The starting design is an antibody Fv that sits on a largely helical face of a SWIM-type domain-containing protein from Orbiculariae. All structures and binding effects here are model predictions, so experiments might show something different.

Target: MNFIIEETIAQLVENIRSEYQENENLSEGTLSMLSYLFDFTATQALDLVDHRCVSHIVSPSGRELYKVQRNTSEFHICLKNSNYCTCPSFIFHVLKKEQFMCKHKLAVILSSAMGLCKEVQYSDETVTLMLVGE

Starting design: VH: EVQLQQSGTVLARPGASVKMSCKASGYTFTSHLMHWVKQRPGQGLEWIGTINPRYGLASYNQKFKGKAKLTAVTSASTAYMEVSSLTNEDSAVYYCTRTDYDDDQYYYYWGQGTSVTVSS VL: DVLMTQTPLSLPVSLGDQASISCRSSQSLDKYDGYYELEWYLQKPGQSPKLLIYKASNRFSGVPDRFSGSGSGTDFTLKISRVEAEDLGVYYCFQRENPYTFGGGTKLEIK

Predicted complex (target, then binder):
């Protein structure tokens, strides 16, 4: 059920937040739950987190989004309150219900929980352009 | 310079296990995923699995779940793969490989391969 | 799982010939932003695989311009405009959508 999965993810996020704040690491139990829920997506997402690939972008009007960028040539945009991502995996796998979320969205969730996002402010115009792929 | 140095050739009997190593140098071992690839003689390549060495978190091609086990020892900058319950189908060259520095898109750095031969 | 089928399995050619290698995926690899997670590797005898093409059509640095990649959806092609002796080996396509899969390989050999 989607509600049970969402509650489980919320509990996992809170565990990650407290564990990382205290120890700058994740317990075996937390890693086991990540692997159980997300398999390879978790392995990939933690790599993005460790490379500080996630930026939290906020505009003056309060619009927000997340940019995930591992290299200088490509980035993907994720939304805060949905599993939407501009990446191919969202279209090919997430929308077809073959996985819960892409590695970029999971990296957003994990980076936020760990306090590892880059905090960035852009104009409302720039944020709008990012949302439409500009 | 990035180098991946793999352990030597293994001759093994059916039913045994083999544990091979991949020692990394020239970069921070925990900052990149390590991938493992199988190549049987005269046949194609198969992705076995991937480990995030910082967390010891491994994920596997479904075909290799229960067959391969990936681990890492960060203090030794070394990734390991154990292949269990060996059969003739496990006779192969096994590679460790890592993607490029700035782009997690393609396998650029490869070990030299570990040859495993399973014979009765 | 995405299966990658390469044809032909063996491709004997004379030096200077054009060569064409096909890779077909069991599912579409089309992307929202117009790129594909599809790569081509060459493994020369006794060596590890080396990247030739990434994102279906981009030549990796140092790869001669006689190599070109194309395709979309389920059908992808690697072409060599004039085969040279150094091009011998086995060519693999590879998709990275999840899980990762290689094609079965195409052996390019000189008759």
């Amino acid at each position: 059920m989607n509600f049970i999965i969402e509650e489980t993810i919320a509990q996992l996020v809170e565990n990650i937040r407290s564990e990382y704040q205290e120890n700058e690491n994740l317990s075996e139990g937390t890693l086991s739950m990540l692997s159980y829920l997300f398999d390879f997506t978790a392995t990939q997402a933690l790599d993005l987190v460790d490379h500080r690939c996630v930026s939290h972008i906020v505009s003056p009007s309060g619009r927000e989004l997340y940019k995930v960028q591992r290299n200088t040539s490509e980035f993907h945009i994720c939304l805060k309150n949905s599993n939407y991502c501009t990446c191919p995996s969202f279209i090919f796998h997430v929308l077809k219900k073959e996985q819960f979320m892409c590695k970029h969205k999971l990296a957003v969730i994990l980076s936020s929980a760990m306090g590892l996002c880059k905090e960035v402010q852009y104009s409302d115009e720039t944020v709008t352009l990012m949302l439409v792929g500009e | 310079e990035v180098q991946l140095q793999q352990s030597g050739t293994v001759l093994a009997r059916p039913g045994a296990s083999v544990k091979m190593s991949c020692k990394a140098s020239g970069y921070t071992f925990t900052s990149h995923l390590m991938h493992w690839v199988k190549q049987r003689p005269g046949q194609g390549l198969e992705w076995i699995g991937t480990i995030n060495p910082r967390y010891g978190l491994a994920s596997y091609n479904q075909k290799f779940k229960g067959k391969a086990k990936l681990t890492a020892v960060t203090s030794a900058s070394t990734a390991y793969m154990e292949v269990s319950s060996l059969t003739n189908e496990d006779s192969a060259v096994y590679y460790c490989t890592r993607t490029d520095y700035d782009d997690d898109q393609y396998y650029y750095y490869w070990g030299q391969g570990t040859s495993v031969t399973v014979s009765s | 799982d995405v299966l990658m089928t390469q044809t032909p399995l063996s491709l004997p050619v004379s030096l200077g010939d054009q060569a064409s290698i096909s890779c077909r995926s069991s599912q579409s690899l089309d992307k929202y932003d117009g790129y594909y997670e599809l790569e081509w590797y060459l493994q020369k005898p006794g060596q590890s695989p080396k990247l030739l093409i990434y994102k279906a059509s981009n030549r990796f640095s140092g790869v001669p311009d006689r190599f070109s990649g194309s395709g979309s959806g389920t059908d992808f092609t690697l072409k060599i405009s004039r085969v040279e002796a150094e091009d011998l080996g086995v060519y693999y396509c590879f998709q990275r959508e999840n899980p990762y899969t290689f094609g079965g390989g195409t052996k390019l050999e000189i008759k």

Numbering is sequential along each chain. Antibody residues are marked heavy or light, and all others belong to the target. Phe40 is surrounded by heavy Trp47, heavy Thr50, heavy Ser59 and light Tyr100. Heavy Arg54 and heavy Tyr55, in CDR-H2, engage Asp50, while CDR-L1 rests against Pro88 and Ile91. Each variant is compared with the parent, the best design so far.

Suppose heavy p.Ser59Arg + light p.Tyr100Asp are introduced. What happens to binding? It is predicted to weaken greatly. Heavy Ser59 (CDR-H2) hydrogen-bonds to Thr43 and the backbone of Asp39 and Phe40, while light Tyr100 (CDR-L3) lies against Phe40 and bonds to Gln44. The variant cannot be placed reliably, but charged groups plausibly suit Phe40's nonpolar ring poorly.

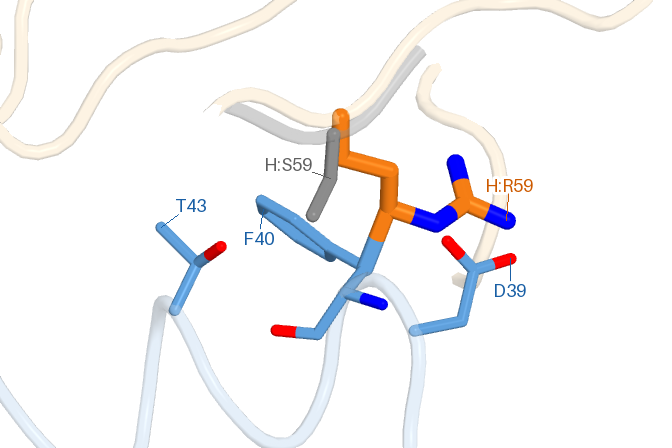
Heavy p.Ser59Arg, with the old side chain gray, the new one orange, and target Asp39, Phe40 and Thr43 blue. Only one of the repeated predictions is pictured each time, with dashes for its possible hydrogen bonds; some don't hold up in repeat predictions, and the text doesn't count them.

How does heavy p.Leu33Tyr + light p.Asn98Asp bind compared with the parent? Far more weakly, by prediction. Heavy Leu33 (CDR-H1) rests on Asp47, and light Asn98 (CDR-L3) grazes His93 and Gln99. Tyrosine may be too bulky here, though no dependable structure emerges to check this.

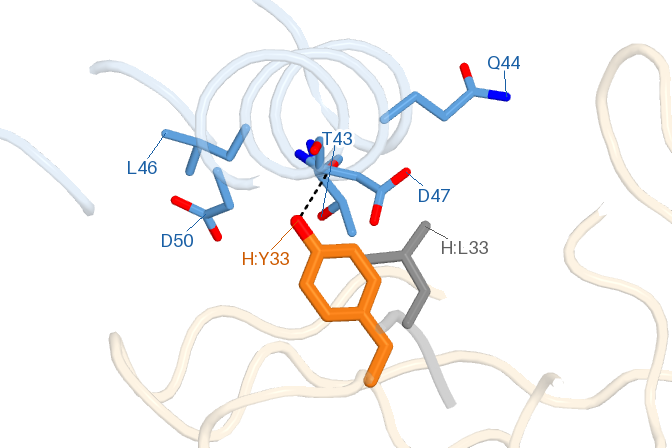
Heavy p.Leu33Tyr beside target Thr43, Gln44 and Asp47.

Does binding get worse or better with heavy p.Tyr55Ser + heavy p.Leu57Phe? Much worse is the prediction. Heavy Tyr55 covers Leu26, Leu31 and Leu46 and hydrogen-bonds to Asp50, while heavy Leu57 meets Ala42. The variant's placement is uncertain, but serine is probably too short to span that surface.

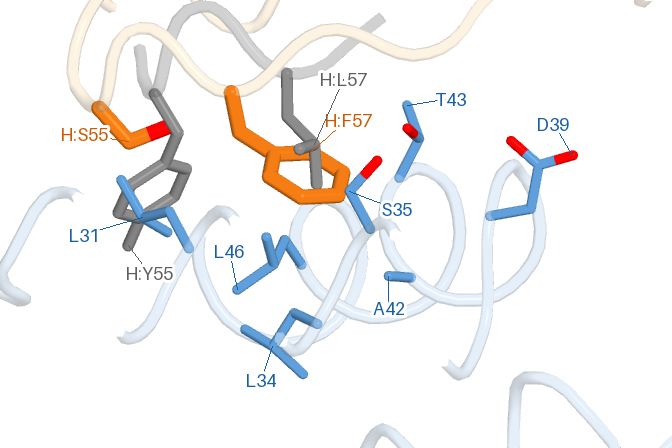
Heavy p.Tyr55Ser + heavy p.Leu57Phe near target Leu31, Ala42 and Leu46.

Suppose the binder carries light p.Asp30Ser + light p.Tyr35Phe. What follows? Little change in binding is expected, and the parent stays. In CDR-L1, light Ser30 settles against Phe92, which the aspartate only brushes, but light Phe35 loses the tyrosine's contact with Pro88. Gain and loss may cancel.

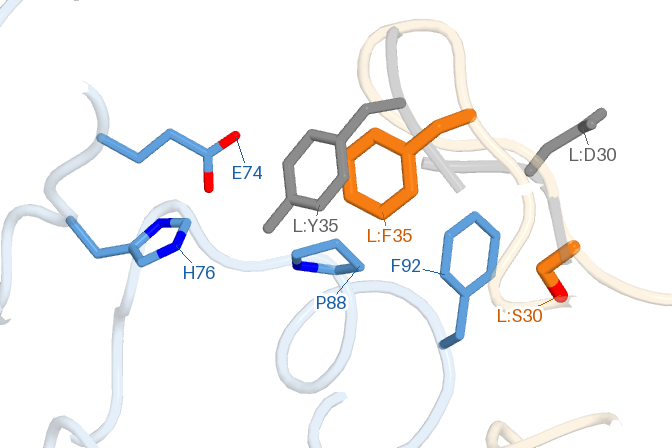
Light p.Asp30Ser + light p.Tyr35Phe near target Glu74, Pro88 and Phe92.

How does light p.Asp30Pro + light p.Lys31Glu compare with the parent? It is predicted to bind more tightly and becomes the parent. Light Pro30 lies against Phe92, while light Glu31 keeps only the lysine's faint contact with Pro88. Hydrogen bonds form from light Tyr35 to Glu74 and light Glu97 to His93, though heavy-chain bonds to Asn71 and the Asp39 backbone disappear. Serine also reaches Phe92, without evident benefit, so loop stiffening by proline or the new bonds may matter more.

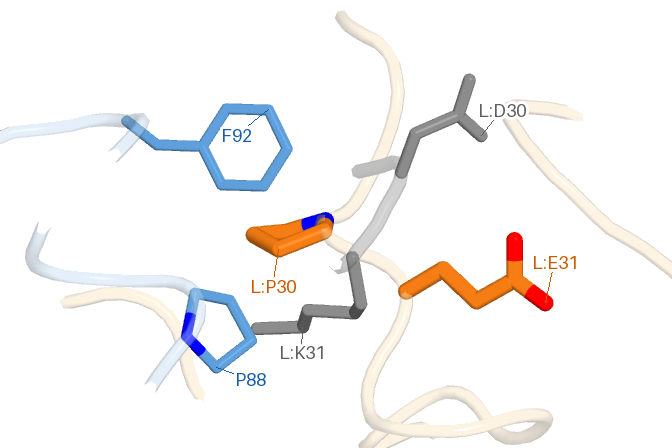
Light p.Asp30Pro + light p.Lys31Glu beside target Pro88 and Phe92.

Is binding worse or better with heavy p.Thr50Gln + light p.Tyr100Ile? Far worse, as modelled. Heavy Gln50 (CDR-H2) keeps the threonine's Phe40 contact and adds Thr43, but light Ile100 loses both Phe40 and the Gln44 hydrogen bond. The missing tyrosine ring and hydroxyl seem the likelier cause.

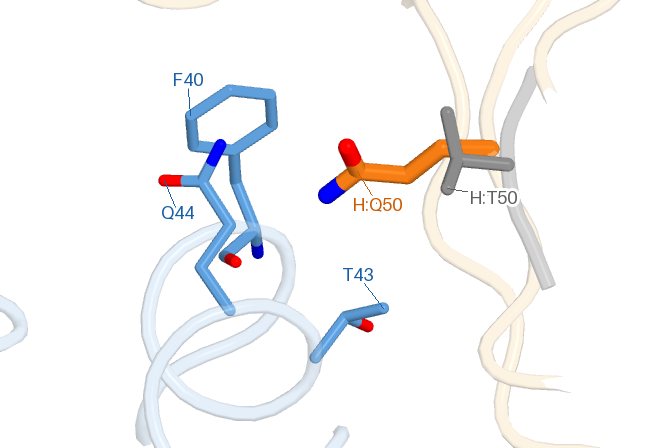
Heavy p.Thr50Gln beside target Phe40, Thr43 and Gln44.

Suppose heavy p.Leu57Val + heavy p.Asp104Tyr are made. How does binding respond? It is expected to weaken. Heavy Val57 keeps Leu31 and trades Ala42 for Thr43 and Leu46. In CDR-H3, heavy Tyr104 skims Asn71 and Glu74, whereas the aspartate has no stable partner. These contacts do not explain the loss.

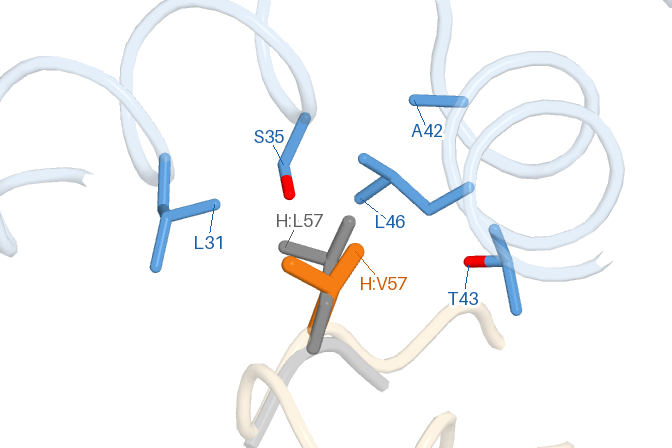
Heavy p.Leu57Val among target Leu31, Ala42, Thr43 and Leu46.

How does heavy p.Ser59Leu + light p.Tyr100Met bind relative to the parent? Predicted binding is far weaker. No trustworthy arrangement emerges, but neither new side chain can replace the hydroxyls that bond to Asp39, Thr43 and Gln44. Hydrophobicity alone seems insufficient around Phe40.

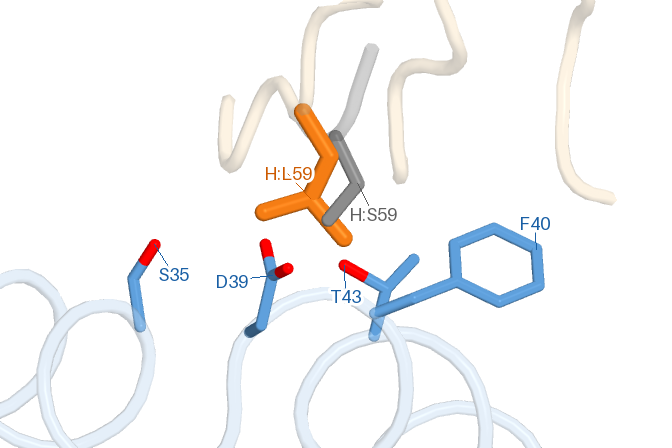
Heavy p.Ser59Leu near target Asp39, Phe40 and Thr43.

Can you tell whether heavy p.Asn52Pro + heavy p.Asp102Gln makes binding worse or better? Much worse, by prediction. Heavy Pro52 presses on Thr43, which the asparagine only grazes, and heavy Leu57 loses Ala42. Heavy Gln102, like the aspartate, stays peripheral near Asn71. Proline may distort CDR-H2, but the contacts hardly account for so large a drop.

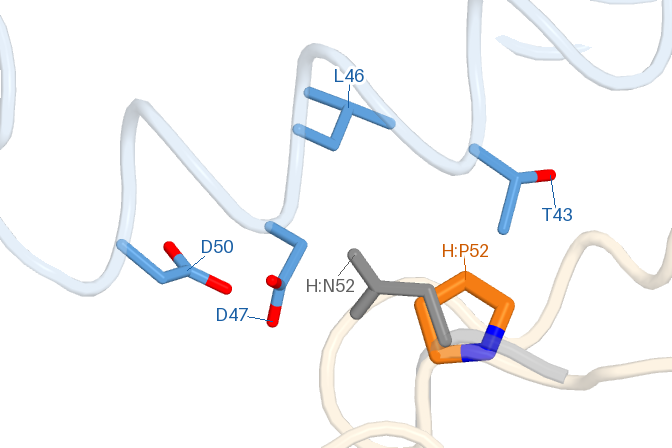
Heavy p.Asn52Pro beside target Thr43, Leu46 and Asp47.

Suppose heavy p.Tyr55Arg + heavy p.Gln105Arg are introduced. What happens to binding? It is predicted to improve, and this variant becomes the parent. Heavy Arg55 gives up Leu31, keeps Leu46 and turns the hydrogen bond with Asp50 into a salt bridge. Its long, positively tipped side chain plausibly suits an acid beside a leucine. Heavy position 105 has no lasting contact before or after, but heavy Asp104 gains a salt bridge to Lys103, so either change may contribute.

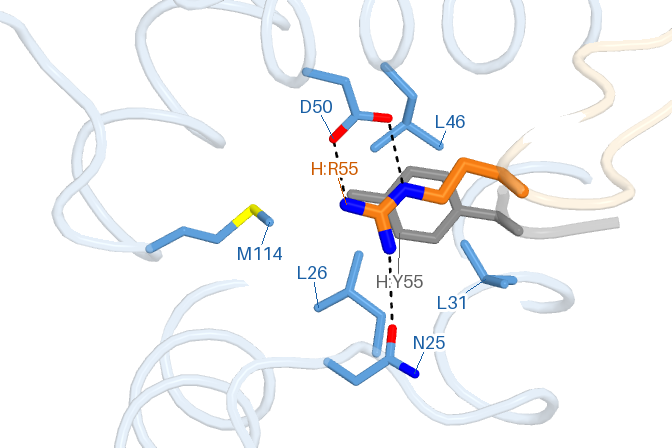
Heavy p.Tyr55Arg near target Leu31, Leu46 and Asp50.

How does heavy p.Arg54Tyr + heavy p.Ser59Leu compare with the parent? Its computed binding is far weaker, with no reliable placement. Tyrosine cannot reproduce the salt bridge from heavy Arg54 to Asp50, and leucine lacks the hydroxyl with which heavy Ser59 bonds to Asp39 and the Phe40 backbone. Either loss could be responsible.

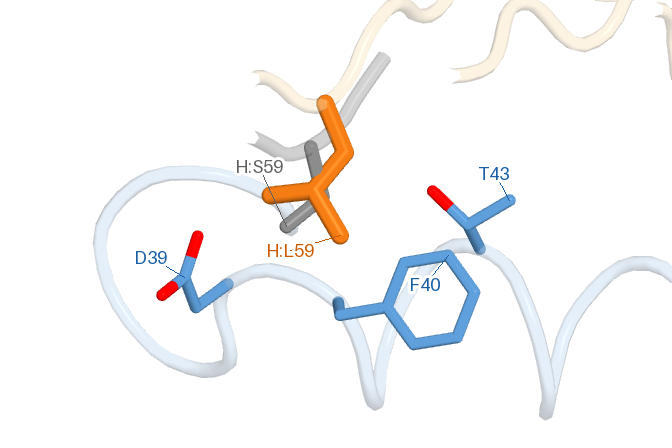
Heavy p.Ser59Leu beside target Asp39, Phe40 and Thr43.

Does heavy p.Arg55Ser + light p.Tyr35Thr make binding worse or better? Far worse is expected. Heavy Ser55 loses the Asp50 salt bridge and scarcely reaches Leu31 and Leu46. Light Thr35 gives up only a glancing contact with Glu74, so the shortened heavy side chain is the stronger suspect.

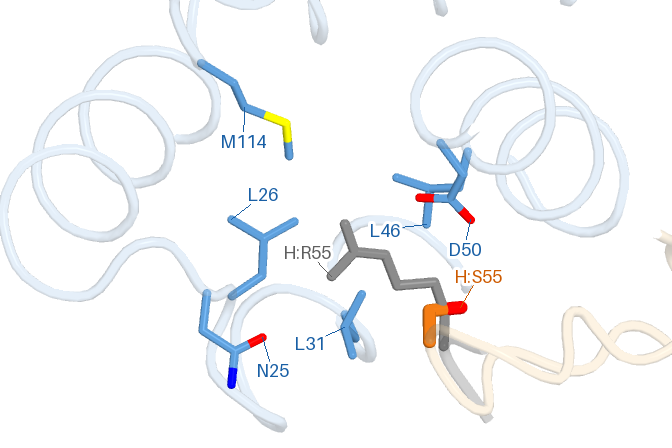
Heavy p.Arg55Ser near target Leu31, Leu46 and Asp50.

Suppose CDR-H3 receives heavy p.Tyr101Phe + heavy p.Asp103Pro. What becomes of binding? It is predicted to fall sharply. Heavy Phe101 loses the tyrosine's contact with Asn71, and heavy Pro103 brushes Asn71 where the aspartate brushes Gln44. The missing hydroxyl or a reshaped loop may fit this polar patch poorly.

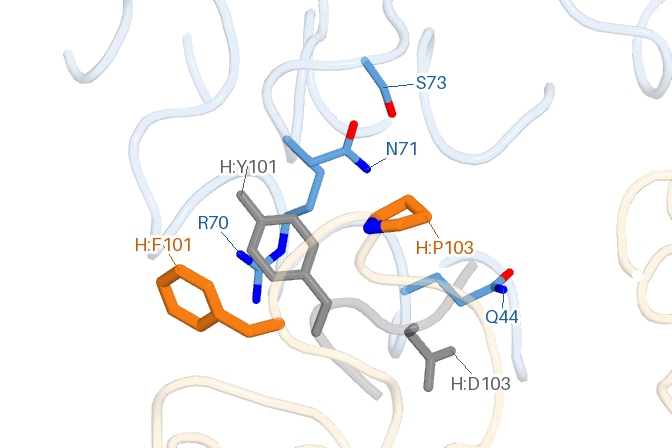
Heavy p.Tyr101Phe + heavy p.Asp103Pro near target Gln44, Arg70 and Asn71.

How does light p.Tyr32Ser + light p.Asn98Phe bind compared with the parent? More tightly, as modelled, so both changes carry forward. Light Ser32 (CDR-L1) keeps the tyrosine's Pro88 contact, and light Phe98 meets Phe40, as the asparagine does in the parent. An aromatic ring may enclose Phe40 better, though that change is not tested alone. Heavy Leu57 also trades Ala42 for Leu46, and heavy Ser59 regains its Thr43 bond.

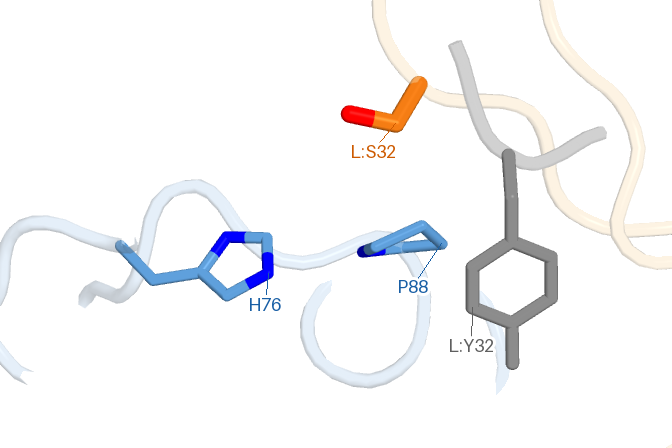
Light p.Tyr32Ser beside target His76 and Pro88.

Is binding worse or better with heavy p.Asn52Ser + heavy p.Arg55Tyr? Worse, by prediction. Heavy Asn52 now hydrogen-bonds to the Thr43 backbone, a link the shorter serine loses. Heavy Tyr55 recovers Leu31 but replaces the Asp50 salt bridge with a hydrogen bond. Both polar losses may count.

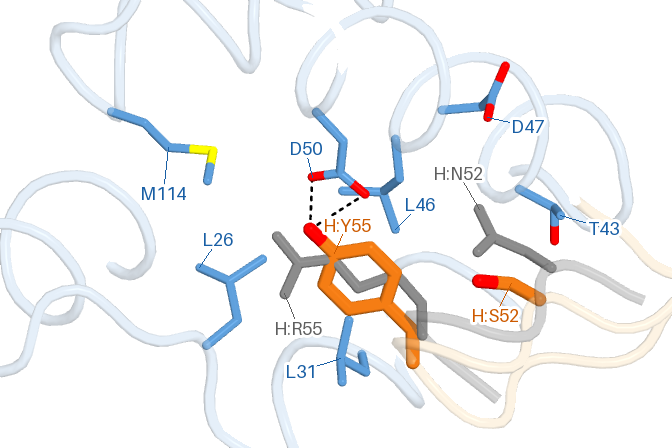
Heavy p.Asn52Ser + heavy p.Arg55Tyr near target Leu31, Thr43 and Asp50.

Suppose the binder carries heavy p.Arg54Pro + heavy p.Arg55Lys. How does binding respond? It is expected to weaken greatly. Heavy Lys55 shifts from Leu46 to Leu31 and still pairs with Asp50, but heavy Pro54 loses its salt bridge. Heavy Asn52 also loses its Thr43 bond, suggesting a wider disturbance of the loop.

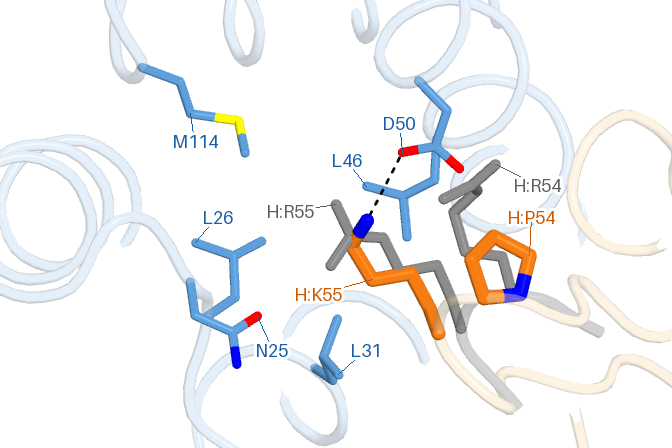
Heavy p.Arg54Pro + heavy p.Arg55Lys near target Leu31, Leu46 and Asp50.

The best design overall carries heavy p.Tyr55Arg + heavy p.Gln105Arg + light p.Asp30Pro + light p.Lys31Glu + light p.Tyr32Ser + light p.Asn98Phe. It is predicted to bind far better than the start, with a confidently modelled interface.

Final design: VH: EVQLQQSGTVLARPGASVKMSCKASGYTFTSHLMHWVKQRPGQGLEWIGTINPRRGLASYNQKFKGKAKLTAVTSASTAYMEVSSLTNEDSAVYYCTRTDYDDDRYYYYWGQGTSVTVSS VL: DVLMTQTPLSLPVSLGDQASISCRSSQSLPESDGYYELEWYLQKPGQSPKLLIYKASNRFSGVPDRFSGSGSGTDFTLKISRVEAEDLGVYYCFQREFPYTFGGGTKLEIK

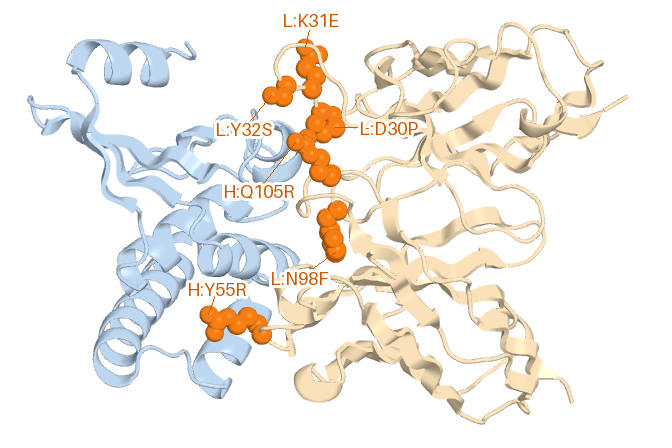
The final complex, with the target pale blue, the binder pale orange and side chains that differ from the start as orange spheres.

The predictions favor a binder that surrounds Phe40 with aromatic rings, from heavy Trp47, light Phe98 and light Tyr100, while keeping the hydroxyls of heavy Ser59 and light Tyr100 for Asp39, Thr43 and Gln44. They favor arginines at heavy positions 54 and 55 for Asp50, with heavy Asn52 bonding to the Thr43 backbone and heavy Leu57 covering Leu31 and Leu46. On the light chain, compact light Pro30 fits against Pro88 and Phe92.

Because the changes come in pairs, individual preferences remain inferences. The predictions nonetheless argue against bulk at heavy 59, serine at heavy 55, proline at heavy 52, 54 or 103, and nonaromatic replacements for light Tyr100.